A binder for this site on the anti-sigma factor antagonist from Pseudonocardiaceae faces a mixed chemical problem. Greasy side chains lie among small polar groups and positively charged arginines, and any polar group that is covered needs a partner to replace the water it loses.

The target sequence is: MGSVAGMDAGTGDDSDTVAKEPGATEPGETEIATETGTIALERQDDRVVVRVTGALDLALAPRLQQFVDRAARLHPALLVLDLTEVDFLASAGMAVLVKANRNQVAPTQMRVVAADRVVLRPLQMTRLTDELAVYPTLAEAFAG

The starting design, a 64-residue minibinder, is: DLAREIVLLQDAKDRVGKAELREKLKIFKKYVEREVERRPGEDAEDIRRLGEDAYEEIERYLSN

The predicted pose of the binder on its target:
Amino acid sequence: MGSVAGMDAGTGDDSDTVAKEPGATEPGETEIATETGTIALERQDDRVVVRVTGALDLALAPRLQQFVDRAARLHPALLVLDLTEVDFLASAGMAVLVKANRNQVAPTQMRVVAADRVVLRPLQMTRLTDELAVYPTLAEAFAG
Amino acid sequence: DLAREIVLLQDAKDRVGKAELREKLKIFKKYVEREVERRPGEDAEDIRRLGEDAYEEIERYLSN
């Protein structure tokens, strides 16, 4: 399952089919964008990477929870939340990280990628770095 | 601790009515004020900011 950009687009038959259908034409949602951020899900063998950009706020956090739940249903050996491109981490986003970590069923391991102070400082101040496996790069999160 | 209080507040947002959530938000705000007083300078400012951001986040939700 590859990365899929964006929103539903028109139809195969131009004007005839009236492109008012709300659903995406893709088999499932692997990517979403809001005005403030994006989430993309990518599977690599037995690993799933969920990448977040922008503000992980009240608008985006419920969607992240949905993407994580879908990723977990694939039963990967490794579930990585890549927050490298996150520029704001709201409390709603922090709660999703905690719940996602708690909800993993063995043998799935969850790891978080974060290097920027904007993400690391809130995690440190709340001591979530004691509970979450946080790595500075995706390569390091894969190596474990 | 602060992480636990944040998770409890966010869980309540999804489970309880707005009146009860307002009461929990008041309790959360008092908890953060106590944490700010307990911590040294730079940490106190960062914790205040975290608390204020969380408070405003929930208040915006309540104002829907």

All structures and binding outcomes here are computed predictions, not measurements.

The binder starts with its first and third helices against the target. On the first, Ile6 and Gln10 lie against target Ser91. On the third, Glu57 hydrogen bonds to that serine, Leu50 rests on target Met94, Pro122 and Thr126, and Asp43 and Asp46 pair with target Arg121. Each round applies a few swaps to the running best, initially this design, and they carry forward only if predicted binding improves.

Round one swaps Arg4 to Ile, Asp53 to Gln and Tyr61 to Ile, and predicted binding is weaker. On the third helix, Asp53 only grazes target Phe88, whereas the longer Gln lies against it and hydrogen bonds to the backbone of target Leu89. Ile4 gains little, position 61 loses its faint touch on target Leu58, and binder Leu50 leaves target Pro122. An attractive new hydrogen bond does not guarantee a better design.

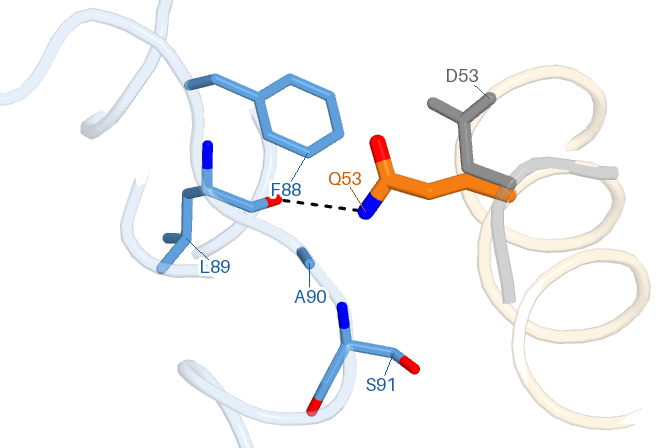
Asp53 to Gln, with the old side chain gray, the new one orange, and target Phe88, Leu89, Ala90 and Ser91 blue. In every panel, a dashed line is a polar contact in that particular model; the discussion ignores those that don't recur across predictions.

Round two, Gln10 to Phe with Arg60 to Gln, is expected to reduce affinity greatly. Gln10 sits against target Ser91, Ala92 and Ala95 and hydrogen bonds to the serine. Phe covers the same patch and reaches target Leu58, but its ring cannot supply that bond. Position 60 has no steady contact either way, so the lost bond is the likelier cause.

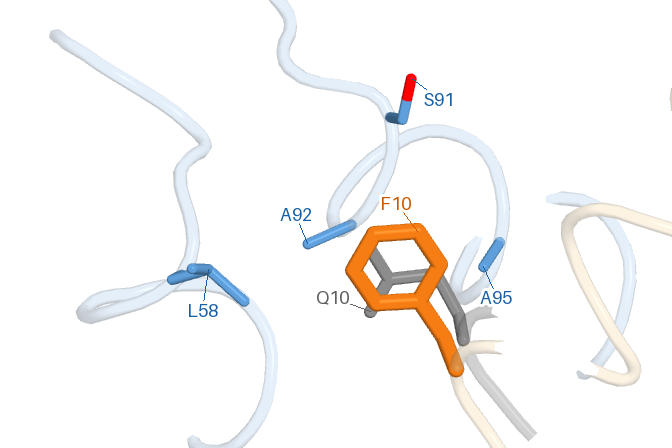
Gln10 to Phe beside target Leu58, Ser91, Ala92 and Ala95.

In round three, Gln10 to Phe comes with Ile47 to Leu, and predicted binding is much weaker. Target Ser91 now loses hydrogen bonds from both binder position 10 and Glu57, while Leu47 on the third helix keeps only a trace of the contact with target Met125. Covering a hydroxyl while removing its partners is plausibly expensive.

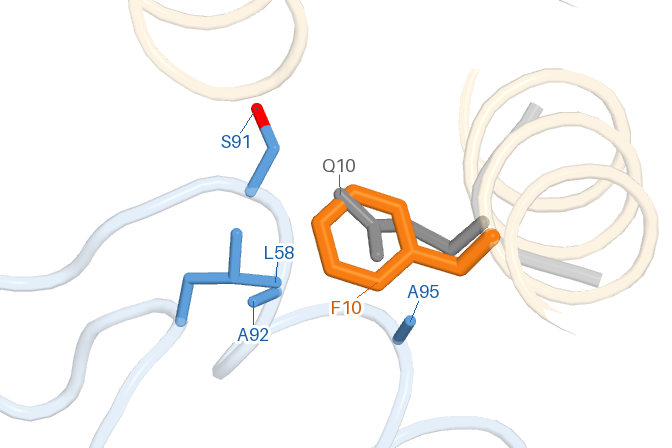
Gln10 to Phe, shown with target Leu58, Ser91, Ala92 and Ala95.

Round four pairs Gln10 to Phe with Asp53 to Gln, which is expected to reduce affinity. Phe again forfeits its bond to target Ser91, but Gln53 makes one to that serine, besides engaging target Phe88 and Leu89, and the backbone of binder Ala54 adds another. This compensation may explain why the loss is milder than in the previous two rounds.

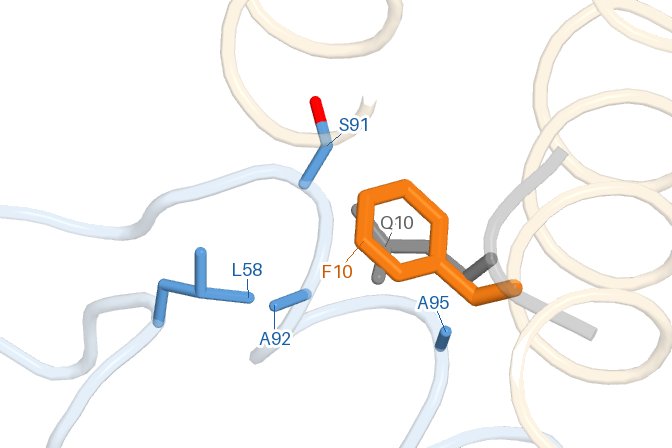
Target Leu58, Ser91, Ala92 and Ala95 around the Gln10 to Phe swap.

With Lys13 to Leu and Asp46 to Tyr in round five, predicted binding is weaker. Tyr46 lies against target Arg121 and Met125 and hydrogen bonds to target Arg117, but gives up the salt bridge to Arg121. On the first helix, Leu13 scarcely reaches target Leu58, where the longer Lys rests. Either loss could contribute, and a neutral ring may be a poor substitute for an acid beside arginines.

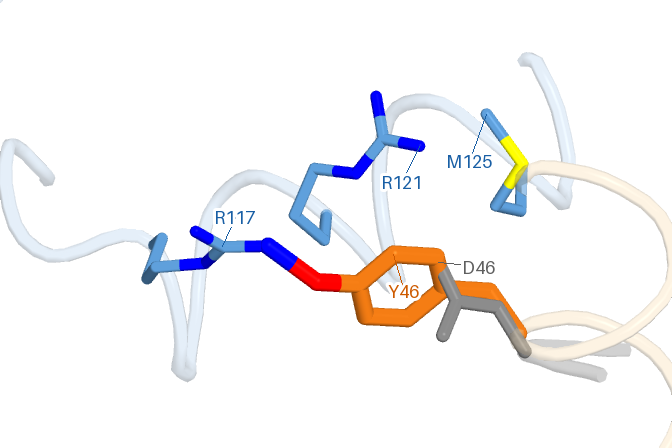
Asp46 to Tyr beside target Arg117, Arg121 and Met125.

Round six swaps Asp11 to Glu and Leu50 to Ile, and predicted binding is far weaker. The longer acid on the first helix moves its salt bridge from target Lys99 to Arg102. Ile50, which branches closer to the backbone than Leu, keeps target Pro122 but trades Met94 and Thr126 for Met125. This round alone cannot separate the two effects.

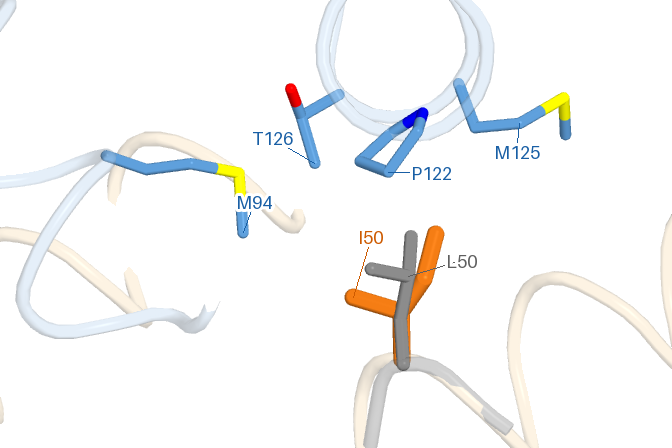
Leu50 to Ile among target Met94, Pro122, Met125 and Thr126.

Round seven, Ala3 to Gly with Leu50 to Ile, is expected to enhance affinity. Ile50 makes the same trade as before, so the opposite outcomes probably reflect its companion swaps. Gly3 lacks the methyl group that rests on target Leu128, and binder Asp11 loses its salt bridge to target Lys99. These losses do not explain a gain, though a smaller residue might let the first helix settle differently. Both swaps enter the running best.

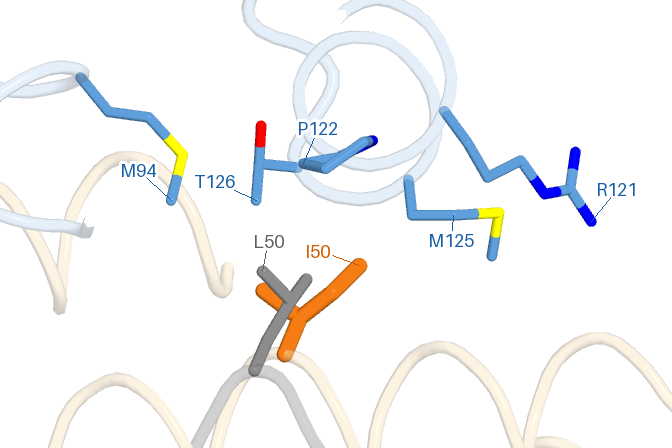
Leu50 to Ile with target Met94, Arg121, Pro122, Met125 and Thr126.

In round eight, Ile6 to His and Glu57 to His make predicted binding much weaker. The binder can no longer be placed reliably, so only the old contacts offer clues. Ile6 lies against target Ser91, while Glu57 hydrogen bonds to its hydroxyl and to the target backbone at Ser91 and Ala92. A carboxylate can accept several bonds at once, an arrangement a histidine ring probably cannot reproduce.

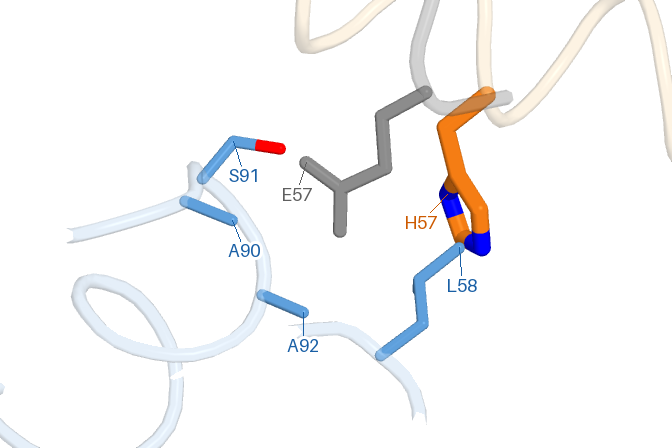
Glu57 to His with target Leu58, Ala90, Ser91 and Ala92.

Round nine swaps Glu45 to Arg and Asp53 to Gln, leaving predicted binding about the same. Position 45, on the third helix, has no steady target contact in either form. Gln53 again engages target Phe88 and Leu89, and binder Glu57 settles against target Ala90 and Ser91, but binder Lys13 leaves target Leu58. The changes may offset each other, and neither swap is kept.

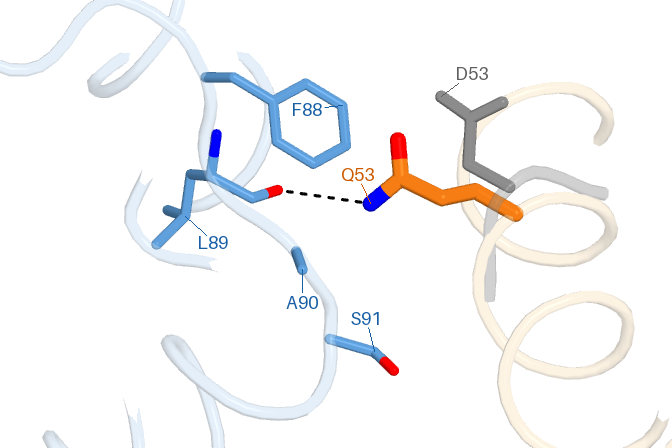
Asp53 to Gln beside target Phe88, Leu89, Ala90 and Ser91.

Round ten combines Arg4 to Ile with Gln10 to Phe and is expected to reduce affinity. Ile4 merely brushes target Arg102. Binder position 10 and Glu57 each lose a hydrogen bond to target Ser91, and Glu57 also leaves target Leu58. Phe10 is never tested alone, but its poor showing with different companions suggests that this position needs a polar tip.

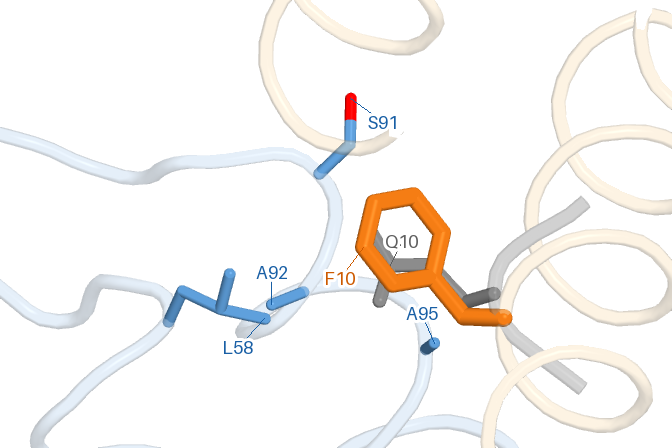
Gln10 to Phe near target Leu58, Ser91, Ala92 and Ala95.

After Leu2 to Lys, Ile6 to Val and Glu57 to Asp in round eleven, predicted binding is far weaker, and no reliable placement emerges. Lys puts a charge where Leu2 rests on target Thr126, and Val shortens the side chain against target Ser91. Asp keeps the charge of Glu57 but may be too short for its hydrogen bonds. Any of the three could be responsible.

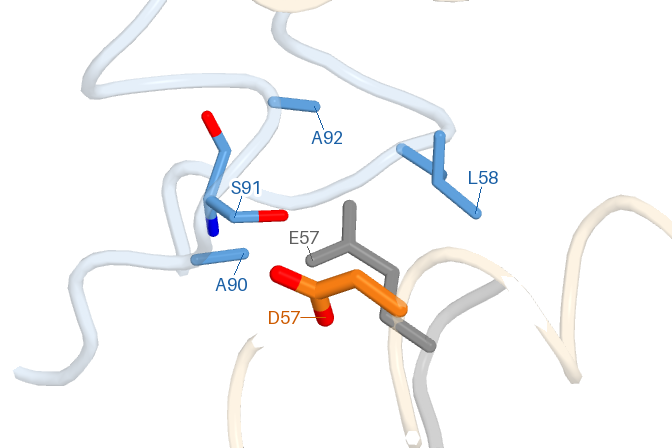
Glu57 to Asp, with the variant laid onto the earlier pose, beside target Leu58, Ala90, Ser91 and Ala92.

Round twelve swaps Arg39 to Tyr, Ile47 to Leu and Asp53 to Gln, and predicted binding is stronger. Gln53 makes its familiar contacts with target Phe88 and Leu89, Leu47 stays against target Met125, and binder Asp46 gains a salt bridge to target Arg117. Tyr39, in a loop, makes no steady contact, but removing a positive charge near an arginine-rich surface may help. The credit belongs to the set, and all three join the running best.

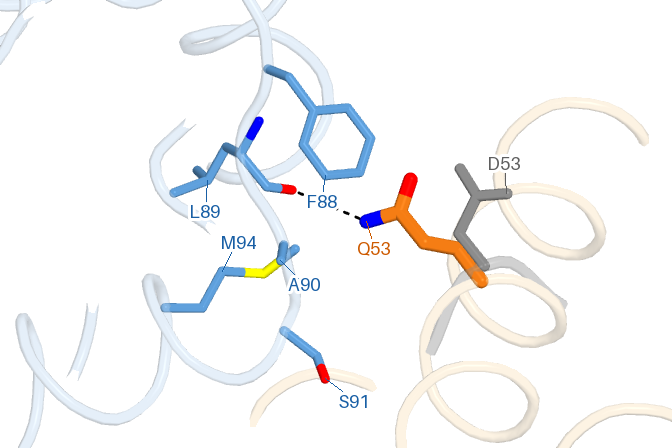
Asp53 to Gln with target Phe88, Leu89, Ala90, Ser91 and Met94.

In round thirteen, Asp1 to Ser, Arg4 to Ile and Ser63 to Ala leave expected affinity essentially unchanged. Where Asp1 only skims the target, Ser1 hydrogen bonds to the backbone of target Thr126 and lies against target Arg127. Ile4 grazes target Leu128, and position 63 stays clear. Chain ends are often mobile, which may limit the value of the new bond.

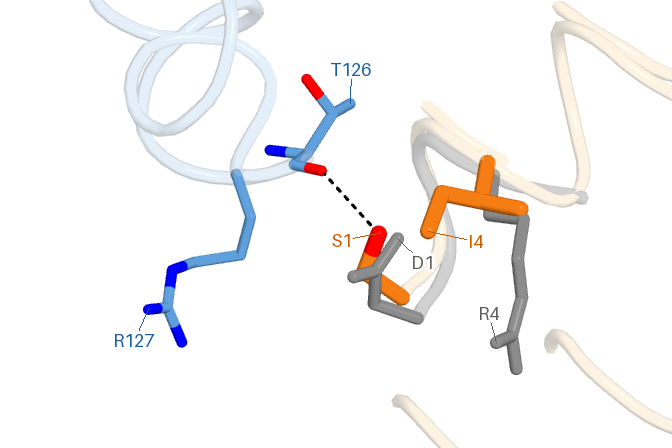
Asp1 to Ser and Arg4 to Ile with target Thr126 and Arg127.

Round fourteen, Glu59 to Gln with Tyr61 to Ile, is expected to enhance affinity. Both sit late in the third helix. Position 59 has no steady contact before or after, and Ile61 gains only a light touch on target Leu58. The contacts do not explain the gain, and Ile61 also appears in the unsuccessful first round. The pair is carried forward.

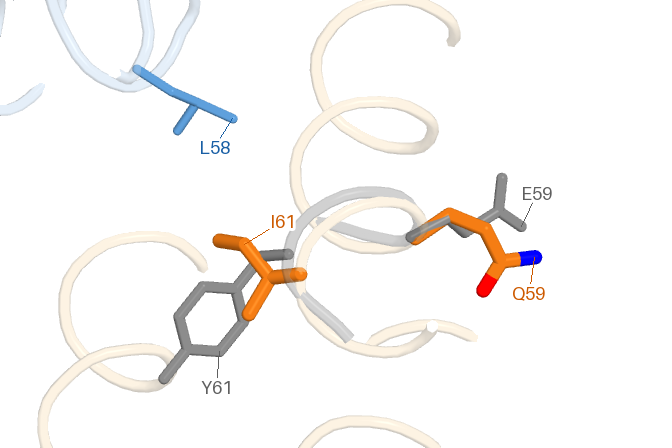
Tyr61 to Ile and Glu59 to Gln with target Leu58.

Round fifteen swaps Asp11 to Glu and Arg60 to Gln, and predicted binding holds steady. Position 60 brushes target Leu58 in either form, and neither acid at position 11 has a steady partner. Glu11 forms a salt bridge in round six but not here, so what a swap does depends on the design around it.

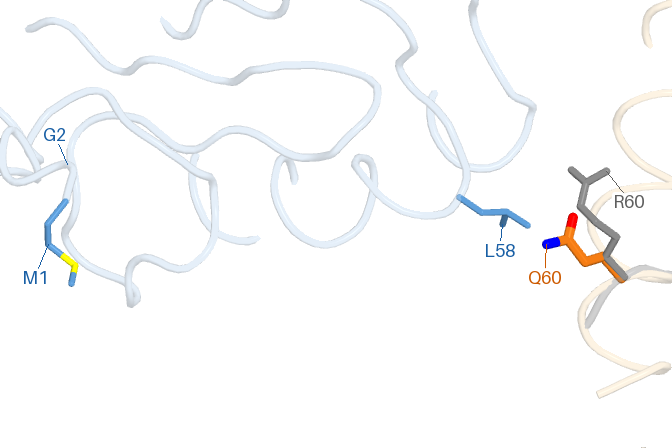
Arg60 to Gln with target Met1, Gly2 and Leu58.

With Ile6 to Val, Asp43 to Leu and Arg60 to Met in round sixteen, predicted binding is much weaker. The binder docks differently: position 6 moves from target Ser91 to Met125 and Thr126, and position 43 from target Arg121 and Met125 to Ala95. Leu cannot form the salt bridge to Arg121, which may help orient the binder, although the other swaps could contribute.

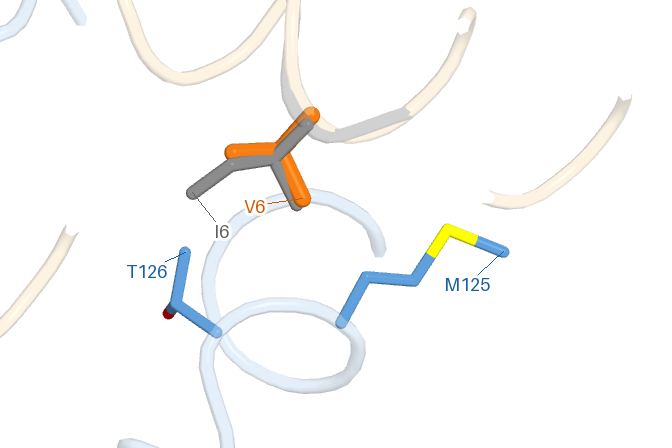
Ile6 to Val, with the old binder laid onto the new pose, beside target Met125 and Thr126.

Round seventeen, Asp1 to Ser with Ser63 to Ala, makes no appreciable difference to predicted binding. Ser1 only skims target Thr126 and Arg127, and Ala63 has no steady contact. Comparison with round thirteen suggests that Ile4 adds little there.

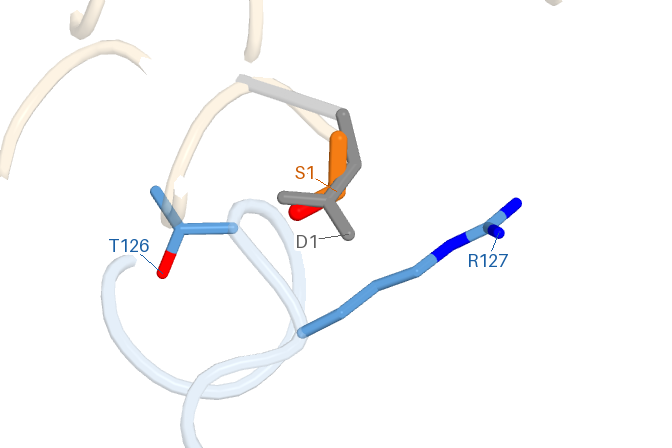
Asp1 to Ser near target Thr126 and Arg127.

In round eighteen, Val7 to Asp, Glu42 to Tyr and Ala54 to Val are expected to reduce affinity sharply. The binder shifts, with Asp7 hydrogen bonding to target Ser91, Tyr42 lying on target Ala92, Ala95 and Val96, and Val54 grazing target Met125 and Thr126. Gone are the nonpolar contact of Val7 with target Val98 and the salt bridge of Glu42 with target Arg117. Either loss could disfavor the old arrangement, as could extra bulk where Ala54 approaches target Ser91.

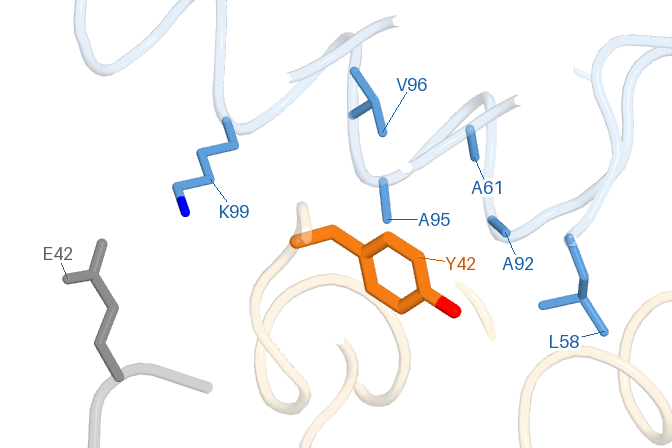
Glu42 to Tyr, with the old binder laid onto the new pose, near target Ala92, Ala95 and Val96.

Round nineteen swaps Gly3 to Ser and Asp43 to Tyr, and predicted binding is far weaker. In an altered pose, position 3 moves from near target Thr126 and Leu128 to hydrogen bond with the backbone of target Leu89, while Tyr43 lies on target Val96. Both rounds that remove Asp43 reposition the binder, which supports, without proving, an anchoring role for its salt bridge.

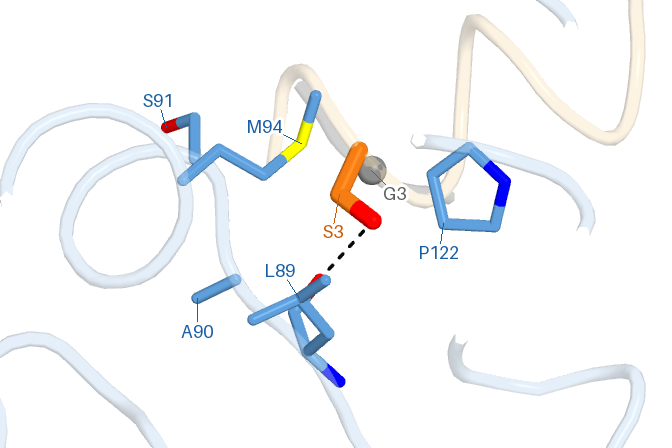
Gly3 to Ser, with the old binder laid onto the new pose, near target Leu89, Ala90 and Ser91.

The overall best is the design from round fourteen, whose predicted binding is far stronger than that of the start. It carries Ala3 to Gly, Arg39 to Tyr, Ile47 to Leu, Leu50 to Ile, Asp53 to Gln, Glu59 to Gln and Tyr61 to Ile.

Its sequence is: DLGREIVLLQDAKDRVGKAELREKLKIFKKYVEREVERYPGEDAEDLRRIGEQAYEEIQRILSN

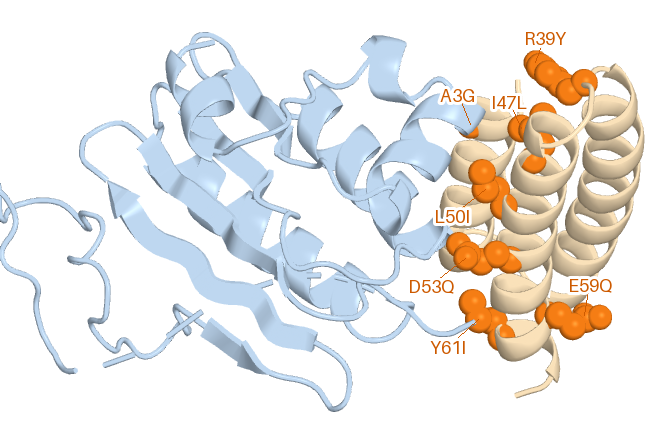
The whole final complex, with the target pale blue, the binder pale orange and side chains that differ from the start as orange spheres.

The predictions favor a binder that meets each part of this site with matching chemistry. Around target Ser91, that means long hydrogen-bonding side chains, Gln10 and Glu57, with Gln53 reaching target Phe88 and the Leu89 backbone. Opposite target Arg117 and Arg121, it means acids at binder positions 42, 43 and 46. Aliphatic side chains complete the interface: Leu47 and Ile50 around target Met125 and Pro122, and Leu2, Ile6 and Val7 against target Thr126, Ser91 and Val98, respectively. Binder Gly3, Tyr39, Gln59 and Ile61 are favored only as parts of combinations and make little direct contact.

The predictions disfavor designs that put Phe at binder position 10, shorten or replace Ile6 and Glu57, place a charge at position 2 or 7, or trade the arginine-facing acids for greasy or aromatic residues. Because the swaps come in groups, the firmest lessons are those that recur: keep target Ser91 supplied with polar partners, and keep target Arg121 paired with acids.